Side-chain preferences of a nanobody modelled against an Rhs element protein

The target is an Rhs element protein from Enterobacteriaceae, possibly a single domain of it. The site lies mainly on its β-strands, where aromatic and aliphatic side chains are bordered by charged ones. The binder is a nanobody of 118 residues. All structures and changes in binding come from computational prediction, and none has been measured in the laboratory.

Target sequence: MNEAKEKDLGTYKKSTLKTEKITRGLFSNDEITLIYFSEYSKRIVQEVFVFNVEDKKVKLKGYRYDSIN

Starting nanobody: QVQLVESGGGLVQPGGSLRLSCAASGFTFSNAFMNWYRQVPGQGLEWVTSISPLGGTYYADSVKGRFTVSRDNPKSTVSLQMNSLKPEDTGVYYCMAVELPPGVKNHWGQGTQVTVSS

This is the structural model for those sequences.
């Protein structure tokens, strides 16, 4: 996974946070989505991190990246 | 080289207050999800609070209404204001950063002792 990402994207340079979205659950955990534009040596991507707020911790639920160019 | 340095711990009477601070370096602080954990005697590591990059706050039920987390992105600091302290709040408090991007990397401070005792 990390090795495949390094091969695809190259080395990390920098990121800018574009979006923080909070979805409050009535019958489910709250969800926090963070979206960055990230520059790597080979590509610029959108990186998305999704967290759940559980009763004992904030836990990473999902991760993906997509080429912008 | 990432560093997280906690300060502000000490001995306090029940009902008292303390303010913890965490100074961060070596990563892009404004991008990070910042957290406080505590190691309570006789128990495992316990999540206390989190603060998102843009200031959304989340608290364990045991500390809601008594503790307030805040961050100062220009100064790369996170603070924890602890009011109405109880003996069960005694423990070592750790600052923890979730650095993202590029991946998700967890960084831990060395901790600061909080003792609530009469």

Residues are numbered sequentially along each chain, without an antibody numbering scheme. Initially, the binder's CDR1 loop reaches target Tyr36, Ile32 and Phe51, CDR2 lies by target Leu17 and Glu20, and CDR3 covers target Tyr12, Tyr36 and Phe49. Each variant is compared with the template, the best design up to that point. Mutations are always in the binder.

1. If Tyr58Phe+Leu100Pro is made in this binder, predicted binding rises sharply. In CDR2, Phe58 keeps the tyrosine's contacts with target Ile32 and Val53 and adds Ile22, Arg24 and Asp30, while the neighbouring Thr57 backbone gains a hydrogen bond to target Arg24. In CDR3, Pro100 meets target Tyr36, Phe49 and Phe51, as leucine did. Removing the hydroxyl may let the ring settle, and proline may stiffen the loop, but their contributions cannot be separated. The variant becomes the template.

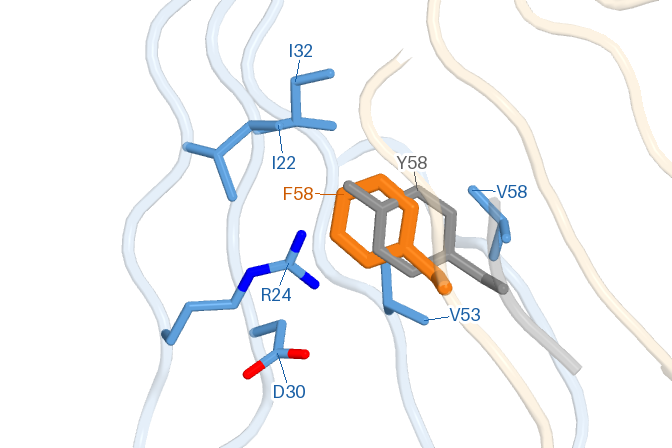
Tyr58Phe beside target Ile22, Arg24, Asp30, Ile32 and Val53, with the old side chain gray, the new one orange and target residues blue. These views use one predicted model apiece and draw its polar contacts as dashes; the discussion ignores those that don't recur across predictions.

2. Given Asn31Leu+Pro102Gly, the model expects improved binding. Leu31, in CDR1, trades a hydrogen bond to the target Ser15 backbone for close contact with Ser15, Thr16 and Leu17, keeping its interactions with Tyr36. In CDR3, Pro102 touched target Tyr12 and Tyr40 and hydrogen-bonded to Lys5; the glycine backbone bonds instead to Tyr40 and Glu47, perhaps through its newly available amide hydrogen and greater freedom. Both mutations are carried forward.

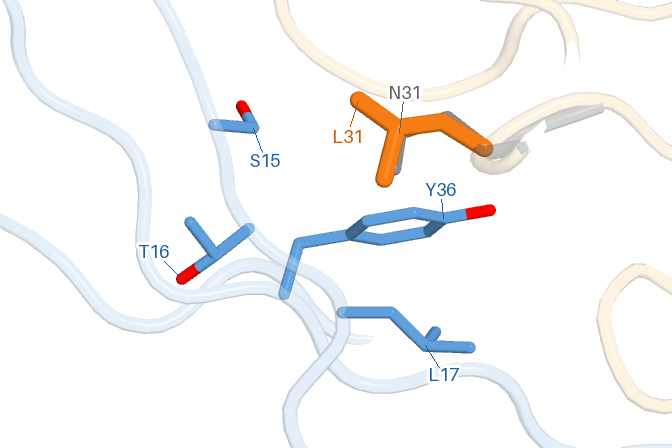
Asn31Leu with target Ser15, Thr16, Leu17 and Tyr36.

3. According to the structural model, Pro53Asn+Gly55His leaves binding essentially unaffected. Of these CDR2 residues, Asn53 preserves proline's contacts with target Leu17 and Leu34 and adds a backbone hydrogen bond to Glu20. His55, like the glycine, only grazes target Glu20. The extra bond brings no evident net benefit, and the template stands.

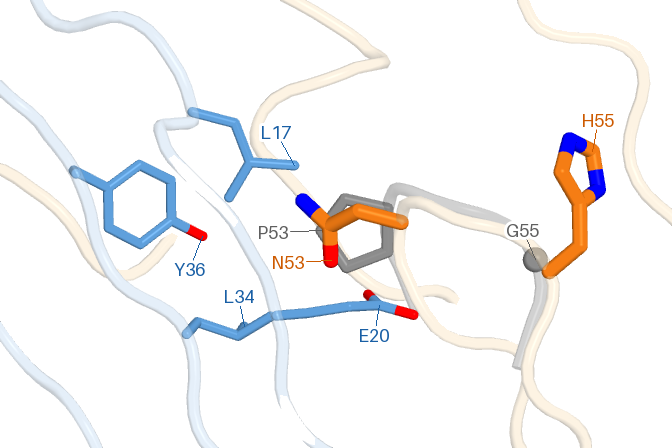
Pro53Asn+Gly55His near target Leu17, Glu20 and Leu34.

4. The Ser52Asn+Pro101Gly variant is predicted to lose much of its affinity and is discarded. In the template, Ser52 of CDR2 hydrogen-bonds to target Glu20, and Pro101 of CDR3 rests against target Tyr12, Ser15 and Tyr36. The variant cannot be placed reliably on the target, so its contacts are unknown. Disturbing both loops at once may be responsible.

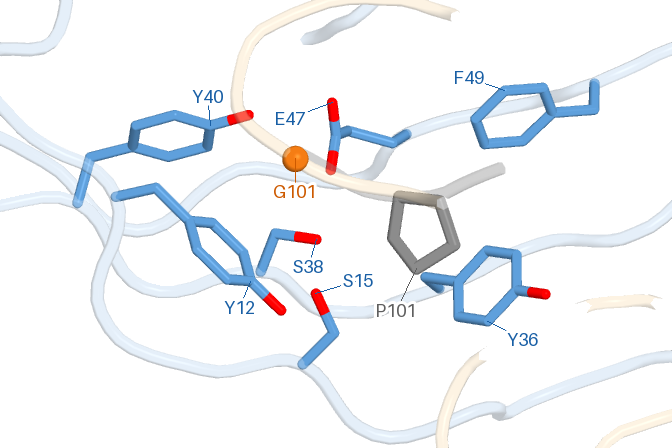
Pro101Gly, with target Tyr12, Ser15 and Tyr36 among the residues drawn.

5. If Phe33Ile+Pro53Tyr is introduced, predicted binding falls. Position 33, in CDR1, shifts from target Ile32 and Val58 to Leu34 and Phe51. Tyr53 retains target Leu17 but loses Leu34, and the binder's Leu31 and Leu54 both part from Leu17. The large ring may displace its neighbours from this hydrophobic patch. Neither mutation is kept.

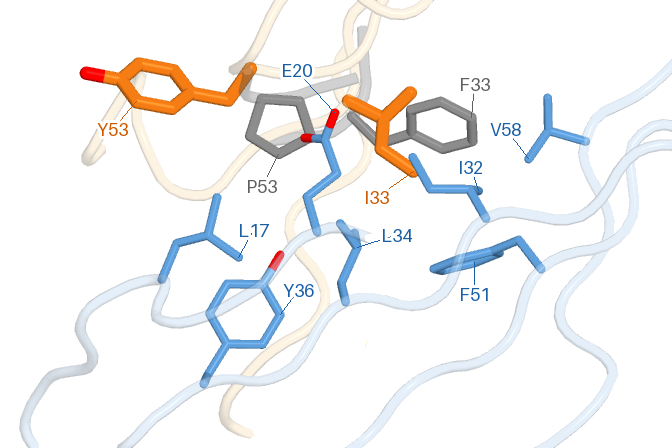
Phe33Ile+Pro53Tyr among target Leu17, Ile32, Leu34, Phe51 and Val58.

6. Given Leu54Arg+Gly102His, the expected binding is about the same, and the template is retained. Arg54, in CDR2, reproduces leucine's contacts with target Leu17 and Glu20, plausibly through its long aliphatic stem, and adds a hydrogen bond to the Leu17 backbone. His102 touches target Tyr12 but forfeits glycine's bonds to Tyr40 and Glu47. A gain may be offsetting a loss.

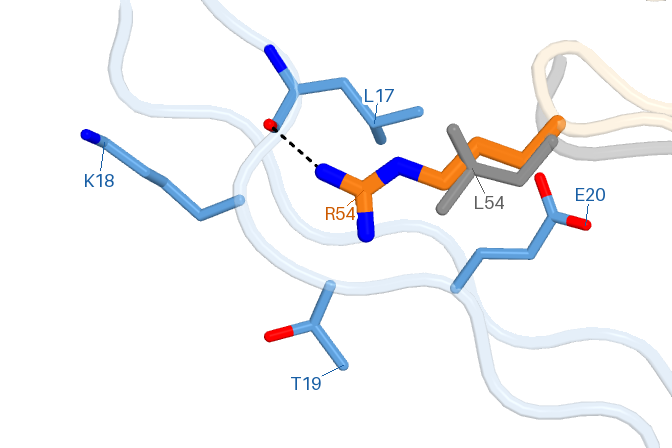
Leu54Arg beside target Leu17 and Glu20.

7. In the structural model, Gly56Arg+Val104Ser greatly decreases binding. Gly56, in CDR2, only skirted target Glu20, Ile22 and Arg24. Arginine reaches Ile22 but brings a positive charge close to Arg24, with which the binder's Thr57 and Phe58 lose their interactions. In CDR3, Ser104 gives up valine's contact with target Phe49. Repulsion and lost hydrophobic contact could both contribute, and the pair is dropped.

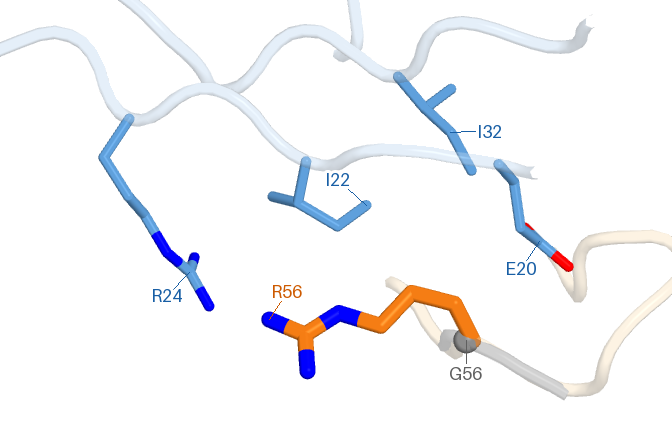
Gly56Arg near target Glu20, Ile22 and Arg24.

8. The Phe33Tyr+Pro100Trp variant suffers a large loss of predicted affinity and is not adopted. Phe33 lay against target Ile32 and Val58, and Pro100 against target Tyr36, Phe49 and Phe51. Both replacements are larger, so crowding is plausible, but the model finds no dependable arrangement of the complex in which to check this.

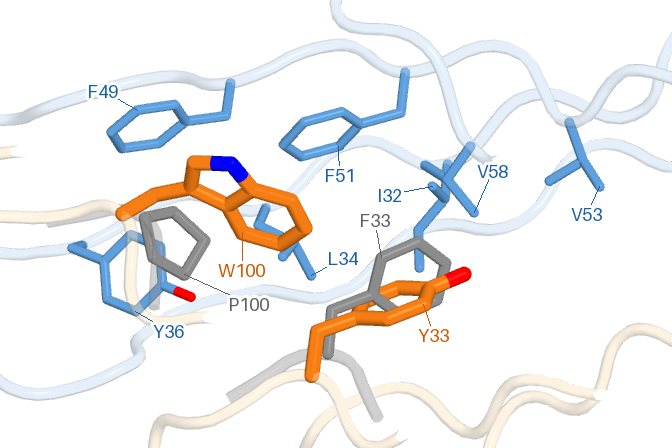
Phe33Tyr+Pro100Trp with target Ile32, Tyr36, Phe49, Phe51 and Val58.

9. If Pro53Ala+Pro100Ala is made, computed binding goes down. Ala53 gains a backbone hydrogen bond to target Glu20 but leaves Leu17 and Leu34, while Ala100 keeps target Tyr36 and Phe49 but not Phe51. Alanine probably fills these sites less well and restrains the loops less. New contacts from framework Tyr37 to target Lys57 and Val58 do not compensate, and both prolines stay.

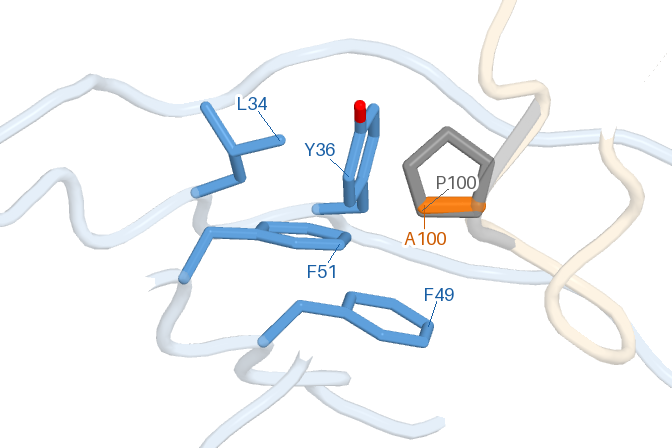
Pro100Ala against target Tyr36, Phe49 and Phe51.

10. Given Leu31Ile+Pro100Asn, the model expects diminished binding, so the template is unchanged. Ile31, branched nearer the backbone than leucine, holds target Ser15 and Tyr36 but loses Thr16 and Leu17. Asn100 keeps proline's aromatic partners and adds a hydrogen bond to target Tyr36, although burying an amide among rings may be costly. The binder's Val98 also loses target Phe51, and Gly102 its bond to target Glu47.

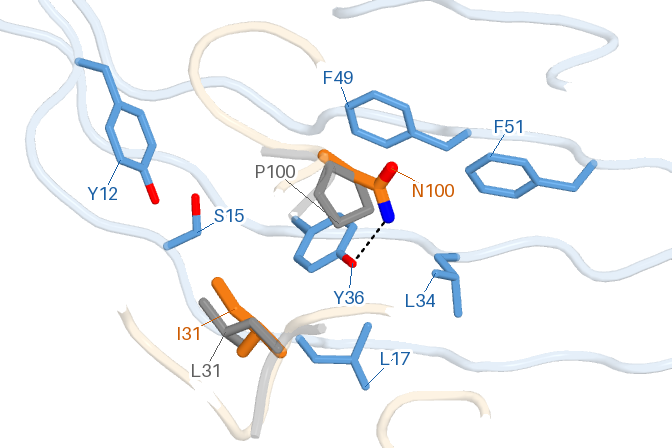
Leu31Ile+Pro100Asn with target Ser15, Leu17, Tyr36, Phe49 and Phe51.

11. According to the model, Gly55Arg+Gly102Trp decreases binding. Arg55 remains as marginal to target Glu20 as glycine was, forming no salt bridge. Trp102 spreads over target Met1, Tyr12 and Tyr40 but lacks the backbone bonds to Tyr40 and Glu47, which the added surface may not repay. Both glycines are retained.

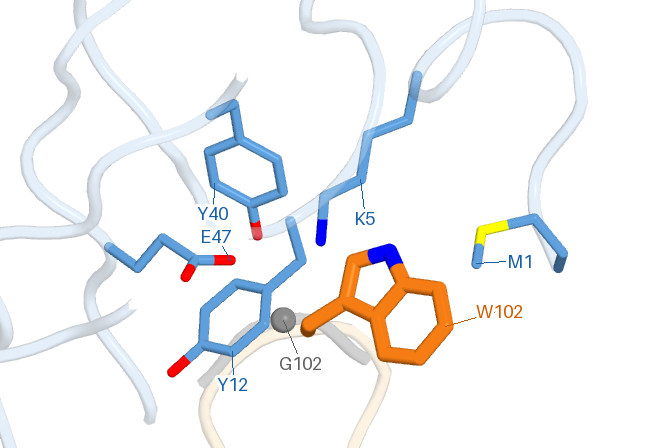
Gly102Trp with target Met1, Tyr12, Tyr40 and Glu47.

12. The Leu54Ser+Gly102Ile variant loses predicted affinity and is set aside. Ser54 adds a side-chain hydrogen bond to target Glu20 but, unlike leucine or arginine, does not reach Leu17. Ile102 exchanges glycine's hydrogen bonds for contact with target Tyr12. The Pro101 backbone picks up a bond to target Tyr40, but Val104 leaves target Phe49, so hydrophobic contact is lost in both loops.

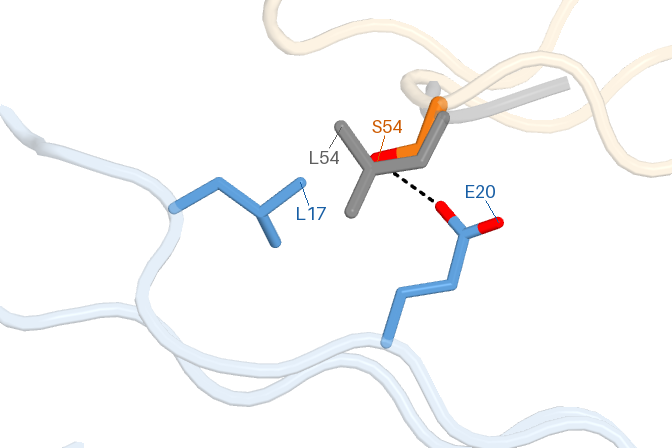
Leu54Ser beside target Leu17 and Glu20.

13. If Pro100Ile+Pro101Gly is introduced, modelled binding declines. Ile100 meets target Tyr36, Phe49 and Phe51 just as proline does. Gly101, however, loses target Tyr36 and only brushes Tyr12 and Ser15, and Gly102 loses its bond to target Tyr40. The consecutive prolines may help to shape CDR3, and they remain in the template.

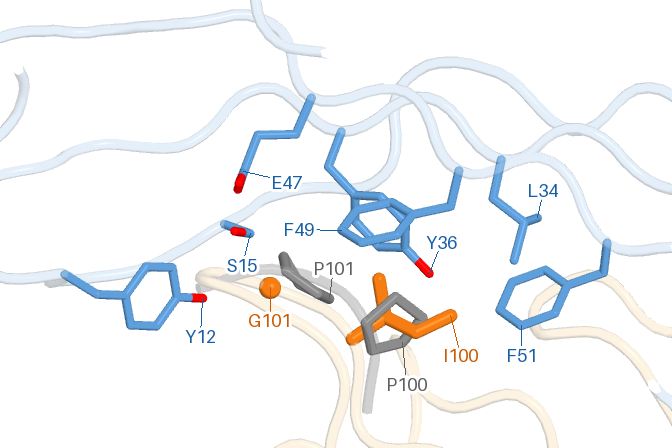
Pro100Ile+Pro101Gly with target Tyr12, Ser15, Tyr36, Phe49 and Phe51.

14. Given Pro53Tyr+Val98Phe, the expected binding is greatly diminished. As in variant 5, Tyr53 loses target Leu34 and Leu54 parts from target Leu17. Phe98, in CDR3, adds target Val58 to valine's contact with Phe51, but Gly102 loses its bonds to target Tyr40 and Glu47. The added bulk may distort both loops, despite a new salt bridge from framework Glu46 to target Lys56. The pair is rejected.

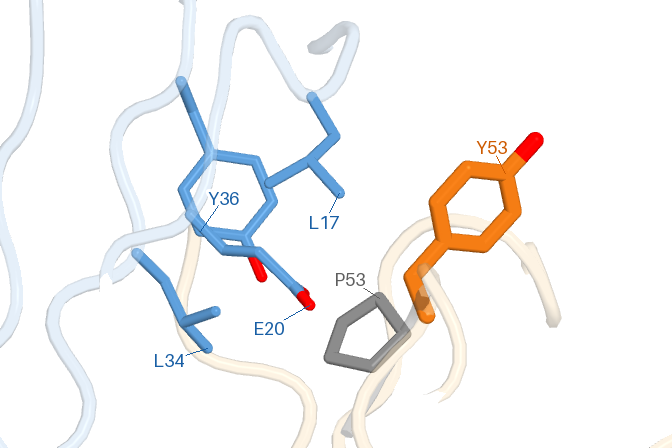
Pro53Tyr near target Leu17, Glu20 and Leu34.

15. The structural model indicates that Pro53Arg+Thr57Asp decreases binding. Arg53 keeps target Leu17 but, like tyrosine and alanine, loses Leu34. Asp57, in CDR2, preserves threonine's backbone bond to target Arg24 without forming a salt bridge, and Phe58 slips away from that arginine. Complementary charge evidently does not ensure pairing, and neither mutation is kept.

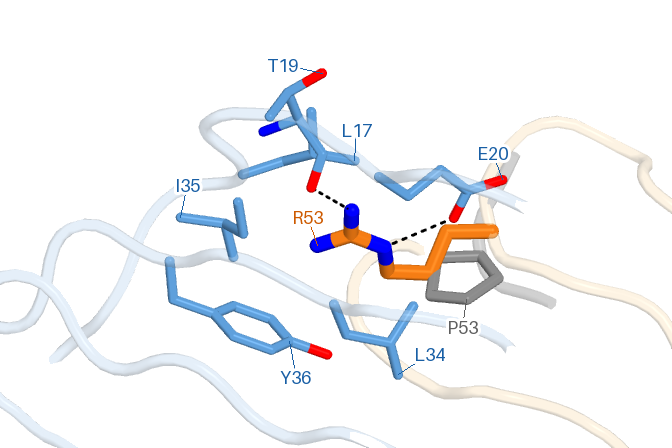
Pro53Arg with target Leu17, Glu20 and Leu34.

16. The Leu31Phe+Gly102His variant shows a steep fall in predicted affinity and is discarded. Phe31 keeps leucine's partners, target Ser15, Thr16, Leu17 and Tyr36, while His102 again swaps glycine's hydrogen bonds for contact with target Tyr12. Since His102 is tolerated in variant 6, either the ring at 31 is costly or Arg54 masked a penalty there. The contacts do not explain the size of the fall.

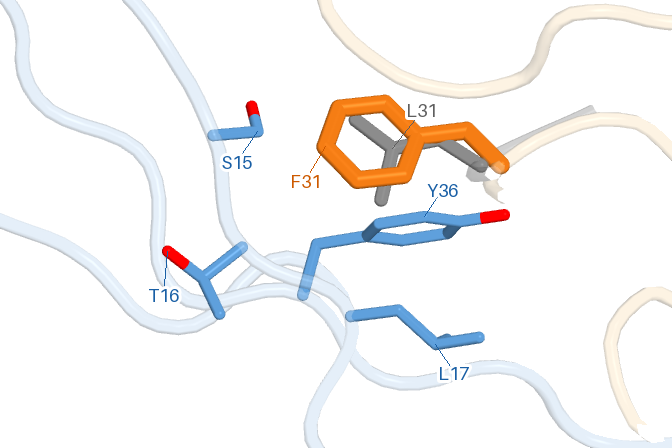
Leu31Phe against target Ser15, Thr16, Leu17 and Tyr36.

17. If Gly56Trp+Pro101Trp is made, predicted binding goes down. Trp56 rests on target Ile22, which glycine scarcely reached. Trp101 keeps proline's contacts with target Tyr12, Ser15 and Tyr36 and adds a hydrogen bond to Tyr12. These gains do not account for the outcome, which might reflect altered backbone preferences. The template stands.

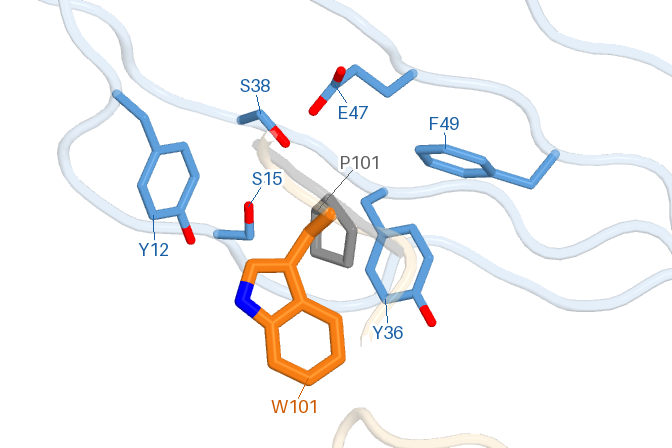
Pro101Trp with target Tyr12, Ser15 and Tyr36.

18. Given Phe33Leu+Val98Ile, the model expects improved binding. Leu33 moves from target Ile32 and Val58 to Phe51, while the slightly longer Ile98 keeps Phe51 and takes up Val58, suggesting complementary repacking. In the framework, Tyr37 gains contact with target Lys57 and a hydrogen bond to the Val58 backbone, and Glu46 meets target Lys56. Trp47 loses its packing against both lysines, and Phe58 loses target Val53. The two mutations enter the template together.

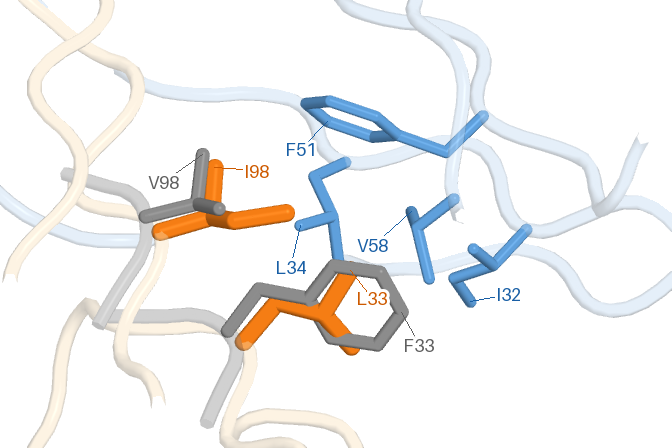
Phe33Leu+Val98Ile among target Ile32, Leu34, Phe51 and Val58.

19. According to the model, Leu31Gly+Pro101Ala leaves binding about the same, and the template is retained. Gly31 keeps only the backbone hydrogen bond to target Tyr36, and Ala101 touches Tyr36 but no longer Tyr12 or Ser15. The contacts do not explain this tolerance, which suggests that neither original side chain is indispensable.

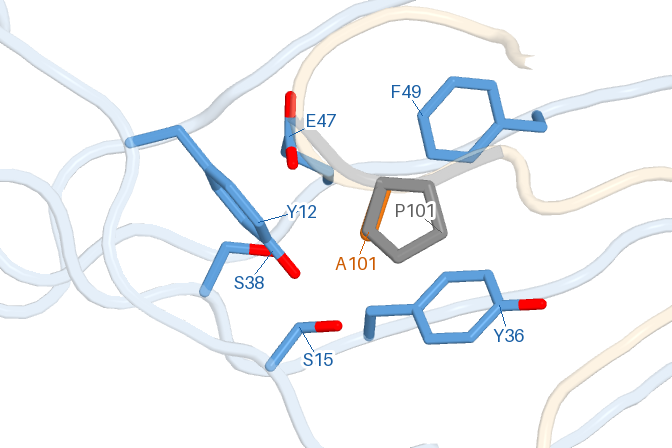
Pro101Ala with target Tyr12, Ser15 and Tyr36.

The best design overall is variant 18, carrying Asn31Leu+Phe33Leu+Tyr58Phe+Val98Ile+Leu100Pro+Pro102Gly. It is predicted to bind far better than the starting nanobody, with a confidently modelled interface.

Final sequence: QVQLVESGGGLVQPGGSLRLSCAASGFTFSLALMNWYRQVPGQGLEWVTSISPLGGTFYADSVKGRFTVSRDNPKSTVSLQMNSLKPEDTGVYYCMAIEPPGGVKNHWGQGTQVTVSS

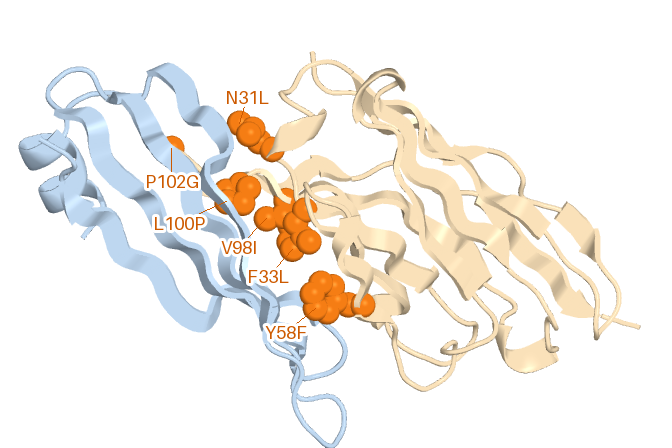
The final complex, with the target pale blue, the binder pale orange and side chains that differ from the start shown as orange spheres.

Since every variant pairs two mutations, preferences at single positions are inferences. Over target Tyr36, Phe49, Phe51 and Val58, the predictions favor nonpolar side chains of modest size: Leu33, Ile98, Pro100 and Val104. They favor Phe58 against target Ile22, Arg24 and Ile32, and a compact residue at 53, proline or asparagine, that touches both target Leu17 and Leu34. Position 54 appears to need enough length to reach Leu17, as leucine and arginine have. Leu31 and Pro101 fit, although glycine and alanine, respectively, are tolerated together.

Around this core, the best design hydrogen-bonds through Ser52 to target Glu20, and through the backbones of residues 31, 54, 57 and 102 to target Tyr36, Glu20, Arg24 and Glu47, respectively. Only glycine, of the residues tried at 102, makes that last bond. Framework Tyr37, Glu46 and Trp47 engage the target from Lys56 to Val58. The predictions discourage positive charge near target Arg24, glycine at 101, long or bulky residues at 53, and large rings at 31, 56, 98 and 100 to 102. Added contacts alone are a poor guide, and the favored changes are those that adjust the fit while leaving most neighbouring interactions in place.